# Side-chain changes in a nanobody directed at a phage tail assembly chaperone

The target was a phage tail assembly chaperone from Rhizobium.

Target sequence: MPEEAEPQGWDGYLWRAWNALKFDRNYPGMGGETPISYTAYARYADDHGIRGEEFEFFLKMMQAIDDEWLSWRAEQRRREEEASKNRRNA

Starting nanobody, numbered sequentially rather than by an antibody scheme: QVQLQESGGGLVQAGGSLRLSCAASAANVLIIIMGWYRQAPGKERAAAAAAVGDLPLYAADSVKGRFTISRDNAKNTVYLQMNSLKPEDTAVYYCAAFVIFYDDAYYWGQGTQVTVSS

All structures and binding outcomes described here were predicted by computation, and none was measured.

(1) The first design combined I33->V/F98->M. In the starting nanobody, which served as the parent, I33 of CDR1 lay against target W10 and D11, while F98 of CDR3 had no consistent partner. The pair was expected to make little difference to binding and was not kept. V33 retained only W10, and both M98 and binder D104 met target W15, so the loss and gains may have offset each other.

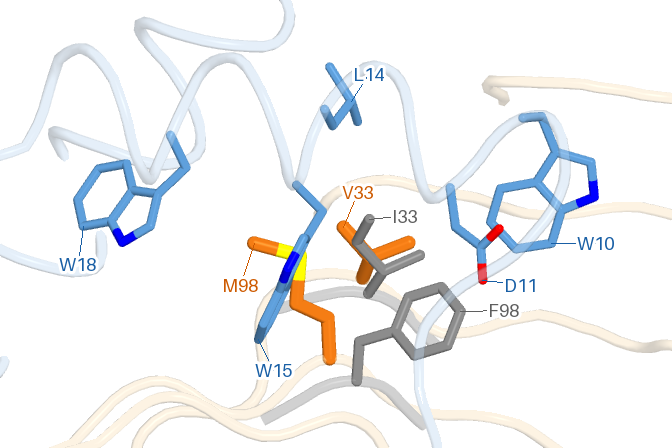
The F98->M/I33->V changes beside target W10, D11, L14, W15 and W18, with old side chains in gray, new ones in orange and target residues in blue. The close-ups each come from a single predicted structure, whose polar contacts are dashed; the discussion ignores those that don't recur across predictions.

(2) In L57->W/F98->M, the same methionine was paired with a change in CDR2, where L57 touched target W10, L14, F57 and M61. Predicted binding stayed level, and the parent was retained. W57 covered the same residues as the leucine, suggesting that its bulk added little. M98 reached target D11 and W15, while binder V52 lost target A64.

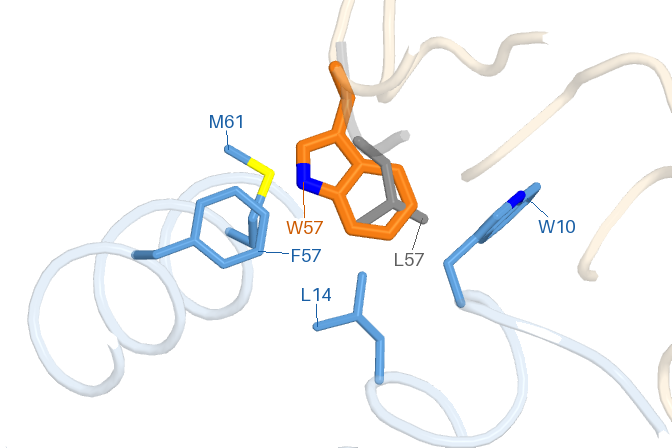
The L57->W change among target W10, L14, F57 and M61.

(3) L55->I/Y106->K altered a CDR2 leucine resting on target M61 and a CDR3 tyrosine resting on target P7 and D11. This design was expected neither to help nor to hurt, and was set aside. K106 formed a salt bridge with D11, but I55 only grazed target A64. The new charge pair may simply have compensated for lost packing.

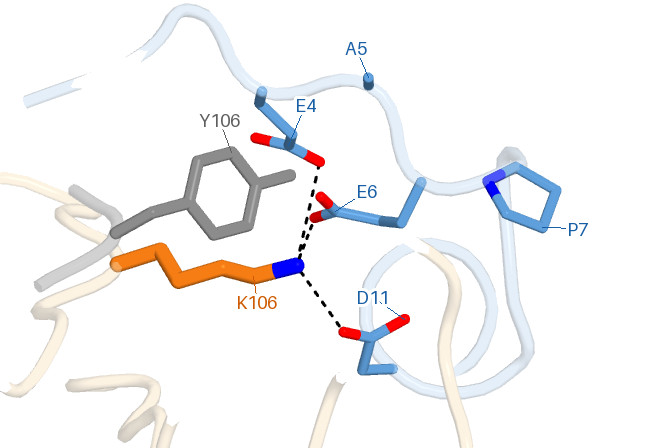
The Y106->K change near target E4, A5, E6, P7 and D11.

(4) D104->E lengthened an acidic CDR3 side chain that had only brushed target W15 and N19. No appreciable effect was predicted, so aspartate stayed. The glutamate settled against W15 while binder F101 lost target W72, perhaps an even exchange.

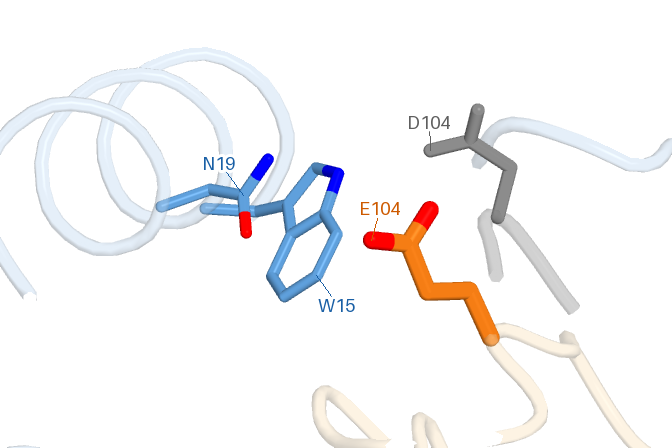
The D104->E change with target W15 and N19.

(5) Y58->L/F98->D replaced two aromatic residues: Y58 in CDR2, which touched target W10, and F98, which lacked a stable contact. The changes were expected to hurt and were discarded. The complex could not be modelled reliably, leaving no new contacts to interpret. An aspartate near target D11 and the neighbouring tryptophans could be unfavorable, but its effect was not separated from that of L58.

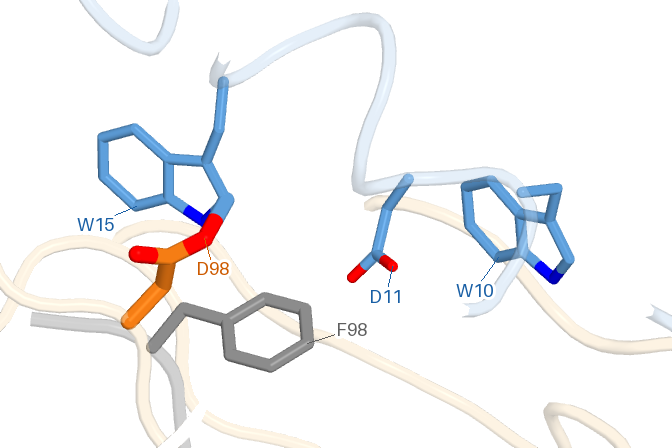
The F98->D change with target W10, D11 and W15.

(6) I33->V/F101->G shortened the isoleucine lying on target W10 and D11 and removed a CDR3 ring lying on target W72. Together they were expected to help, and this design became the parent. V33 made only a glancing contact with target I65, as did G101 with W72, but binder D104 gained a backbone hydrogen bond to target N19. Glycine may have let CDR3 adopt a better conformation, although neither change was tested alone.

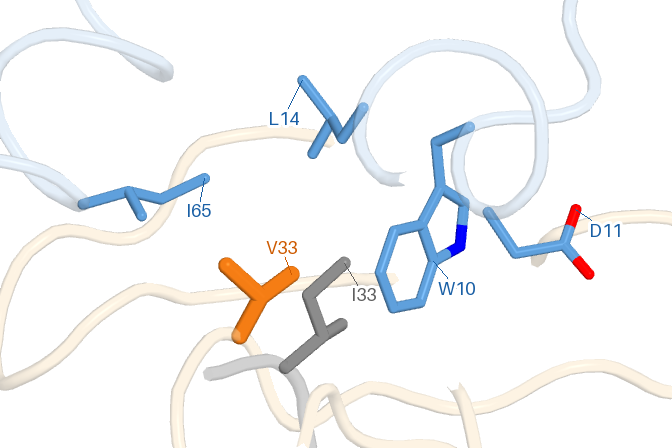
The I33->V change among target W10, D11, L14 and I65.

(7) Next came F98->M/Y106->S. In the new parent, F98 touched target W15, and Y106 touched target D11 and W15. The combination was expected to help greatly and was carried forward. M98 nestled among target W10, D11, L14 and W15, and S106 hydrogen-bonded to D11 and W15. The nanobody also shifted: its W36 gained a backbone hydrogen bond to W10, and its Y37 and Y58 reached target G9 and M1, respectively. Binder L57 left target F57, and the bond from binder D104 to target N19 disappeared. A flexible methionine beside a small polar residue plausibly allowed closer seating than two rings had. Since F98->M had brought no net gain in designs 1 and 2, any benefit from it probably depended on its surroundings.

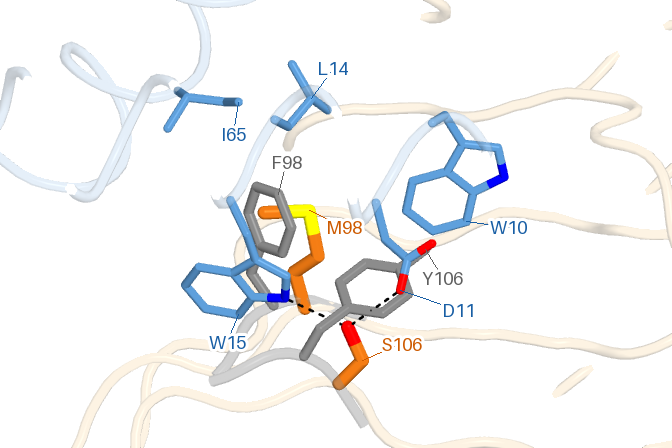
The F98->M/Y106->S changes with target W10, D11, L14, W15 and I65.

(8) I32->L/M98->W changed a CDR1 residue touching target I65 and the methionine lying among target W10, D11, L14 and W15. Binding was expected to suffer, and the parent stood. L32 spread across target W18, I65, E68 and W69, while W98 gave up D11 and added W18 and I65. However, binder V33 lost target L14, binder Y58 lost target M1, and binder W36 lost its backbone bond to W10. Broader local packing may have come at the cost of the overall fit.

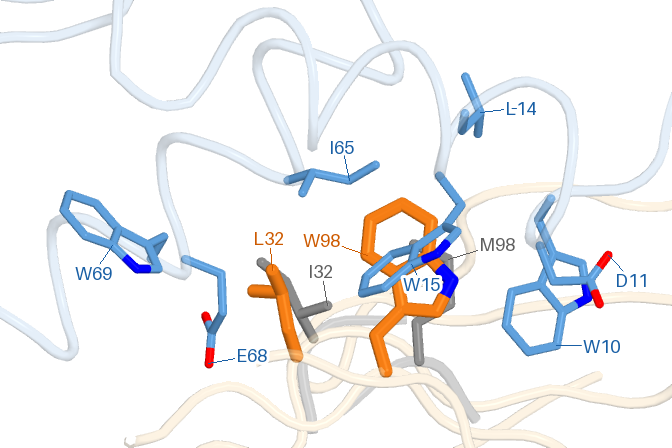
The M98->W/I32->L changes with target W10, D11, L14, W15, I65, E68 and W69.

(9) D104->Y replaced an aspartate that by now lay against target W15 and formed a salt bridge with target K22. This single change was expected to hurt badly and was rejected. Tyrosine kept the W15 contact but could not supply the charge pair, a likely reason for the decline. The hydrogen bonds from binder W36 to target W10 and from binder S106 to W15 also vanished, as did the contact of binder Y58 with target M1.

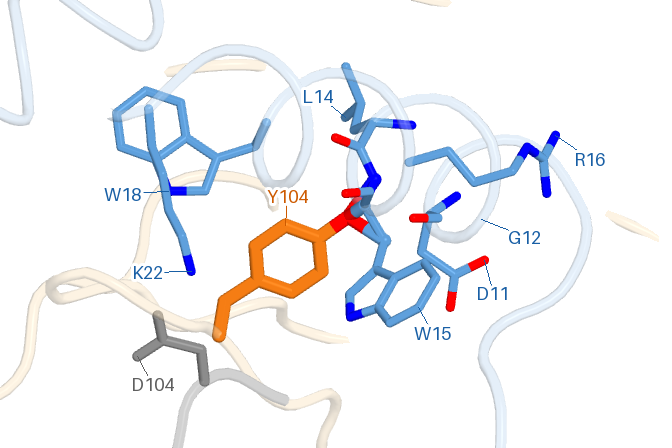
The D104->Y change near target D11, W15, W18 and K22.

(10) Y58->I exchanged the CDR2 tyrosine touching target M1 for a smaller, branched side chain. It was expected to help, and the design became the parent. I58 itself had no persistent target contact, so the benefit was probably indirect. Binder V52 and L55 gained target M61 and binder L30 gained target E68, whereas V52 released target A64 and binder L57 released M61. This pattern suggested that CDR2 had resettled on the helical surface.

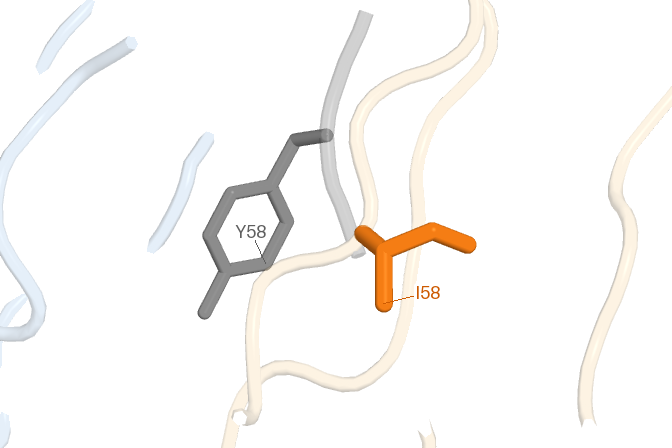
The Y58->I change, with the old binder laid onto the new pose and no target residue close enough to be drawn.

(11) L57->W/S106->Q enlarged both the leucine that now touched target F57 and the serine bonded to target D11 and W15. A large loss of binding was expected, and neither change was kept. W57 contacted target W10, L14, F57 and M61. Q106 lay against D11 and W15 but hydrogen-bonded only to the backbone of D11. Nearby CDR2 contacts rearranged, and binder W36 and A49 both lost their backbone bonds to W10. Either larger residue could have displaced the framework, although W57 had been tolerated in the different setting of design 2.

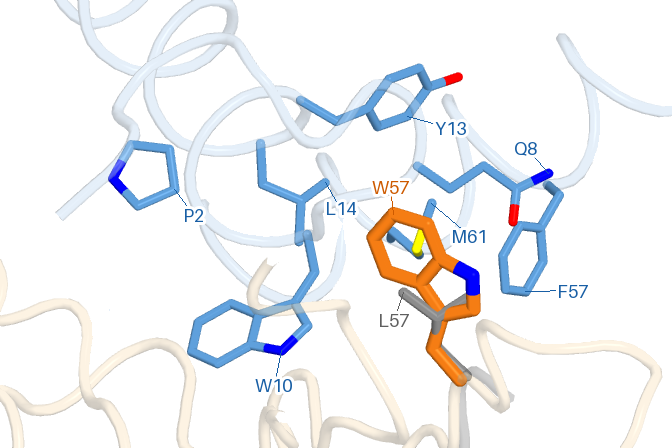
The L57->W change near target W10, Y13, L14, F57 and M61.

(12) V29->A/S106->N trimmed a CDR1 valine that skimmed target W72 and again replaced the serine bonded to target D11 and W15. These changes were expected to hurt severely and were dropped. A29 remained as peripheral as the valine, whereas N106 made only faint contact with the serine's partners, and binder W36 lost its bond to target W10. Position 106 was thus the likelier cause, though not an isolated one: an amide may not reproduce the geometry of a short hydroxyl side chain.

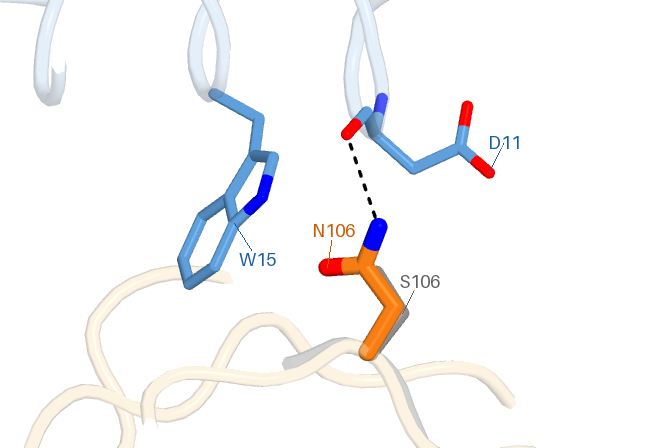
The S106->N change with target D11 and W15.

(13) V33->T put a hydroxyl in place of one methyl of the valine nestled against target W10, L14 and I65. The change was expected to hurt greatly, so valine stayed. Threonine retained only W10, and binder A49 lost its backbone bond to that residue. Because the two side chains are similar in shape, the likely cost was placing a polar group in a hydrophobic site.

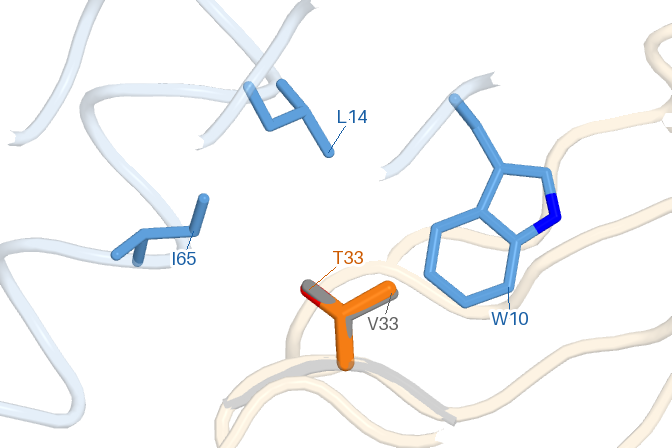
The V33->T change among target W10, L14 and I65.

(14) A97->K introduced a long, charged side chain at the base of CDR3, where alanine had minimal contact with target W10. Predicted binding fell sharply, and the parent was kept. Lysine engaged W10 no better, while binder W36 and A49 lost their backbone bonds to it and binder M98 lost its packing against it. The added bulk or charge probably disturbed the site that received this tryptophan.

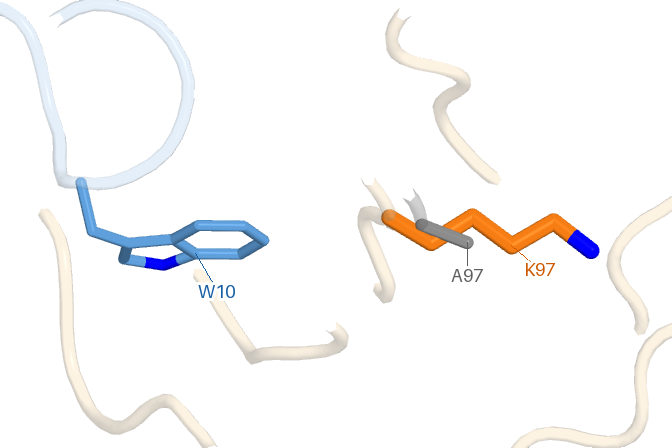
The A97->K change beside target W10.

(15) L57->Y placed an aromatic ring where leucine touched target F57. It was expected to leave binding much as it was, and was not adopted. Tyrosine kept F57 and added target W10. As in design 2, a larger residue here brought no evident advantage, and the contacts did not show why.

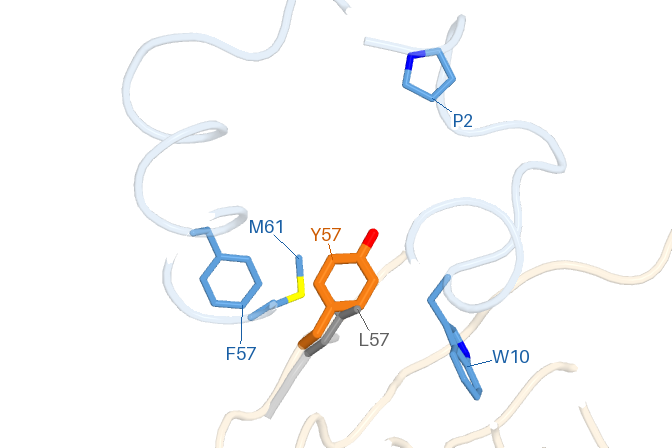
The L57->Y change with target P2, W10, F57 and M61.

(16) M98->F/D104->M replaced the methionine contacting target W10, D11, L14 and W15, along with the aspartate that touched W15 and paired with target K22. The design was expected to hurt binding substantially and was rejected. No dependable binding arrangement emerged. Loss of the charge pair and a rigid ring at position 98 were both plausible causes, in keeping with designs 9 and 8, but could not be separated.

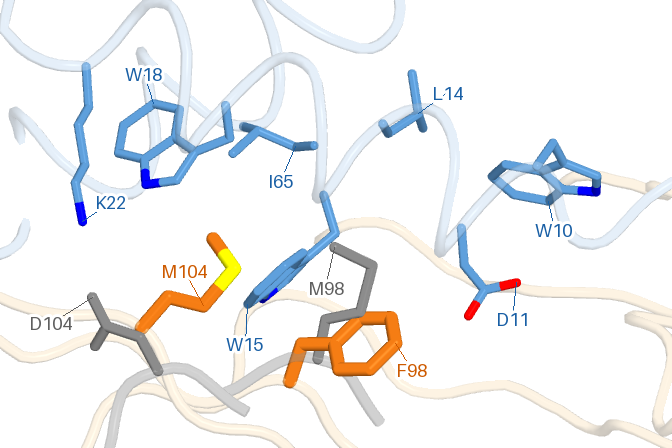
The M98->F/D104->M changes with target W10, D11, L14, W15, W18, K22 and I65.

The best design overall was design 10, which carried I33->V/Y58->I/F98->M/F101->G/Y106->S. It was predicted to bind far better than the starting nanobody, and its interface was modelled with confidence.

Final sequence: QVQLQESGGGLVQAGGSLRLSCAASAANVLIIVMGWYRQAPGKERAAAAAAVGDLPLIAADSVKGRFTISRDNAKNTVYLQMNSLKPEDTAVYYCAAMVIGYDDASYWGQGTQVTVSS

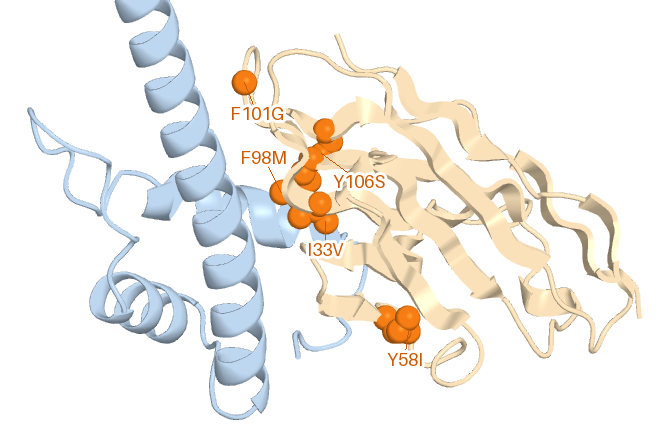
The whole final complex, with the target in pale blue, the binder in pale orange and the side chains that differ from the start as orange spheres.

Taken together, the predictions favored a binder that fitted closely around target W10. Binder V33, Y37, A50, A96 and M98 surrounded this tryptophan, framework residues W36 and A49 made backbone hydrogen bonds to it, and Y37 also hydrogen-bonded to target D11. The preferred combination had a small nonpolar residue at binder position 33, a flexible hydrophobic one at 98, a short hydroxyl side chain at 106 for target D11 and W15, and an acid at 104 for target K22. Around this core, the aliphatic binder residues L30, I32, V52, L55, L57 and I100 covered a helical surface that included target W18, F57, M61, I65, W69 and W72. Binder I58, and possibly G101, appeared to contribute indirectly.

Once this arrangement was in place, the predictions disfavored threonine at binder position 33, lysine at 97 and loss of the acid at 104. They also disfavored designs with a ring at 98 or an amide at 106, although these were tried only alongside other changes. Extra contacts from larger side chains were no guarantee of better predicted binding, and every design that lost a backbone bond to target W10 fared worse than its parent.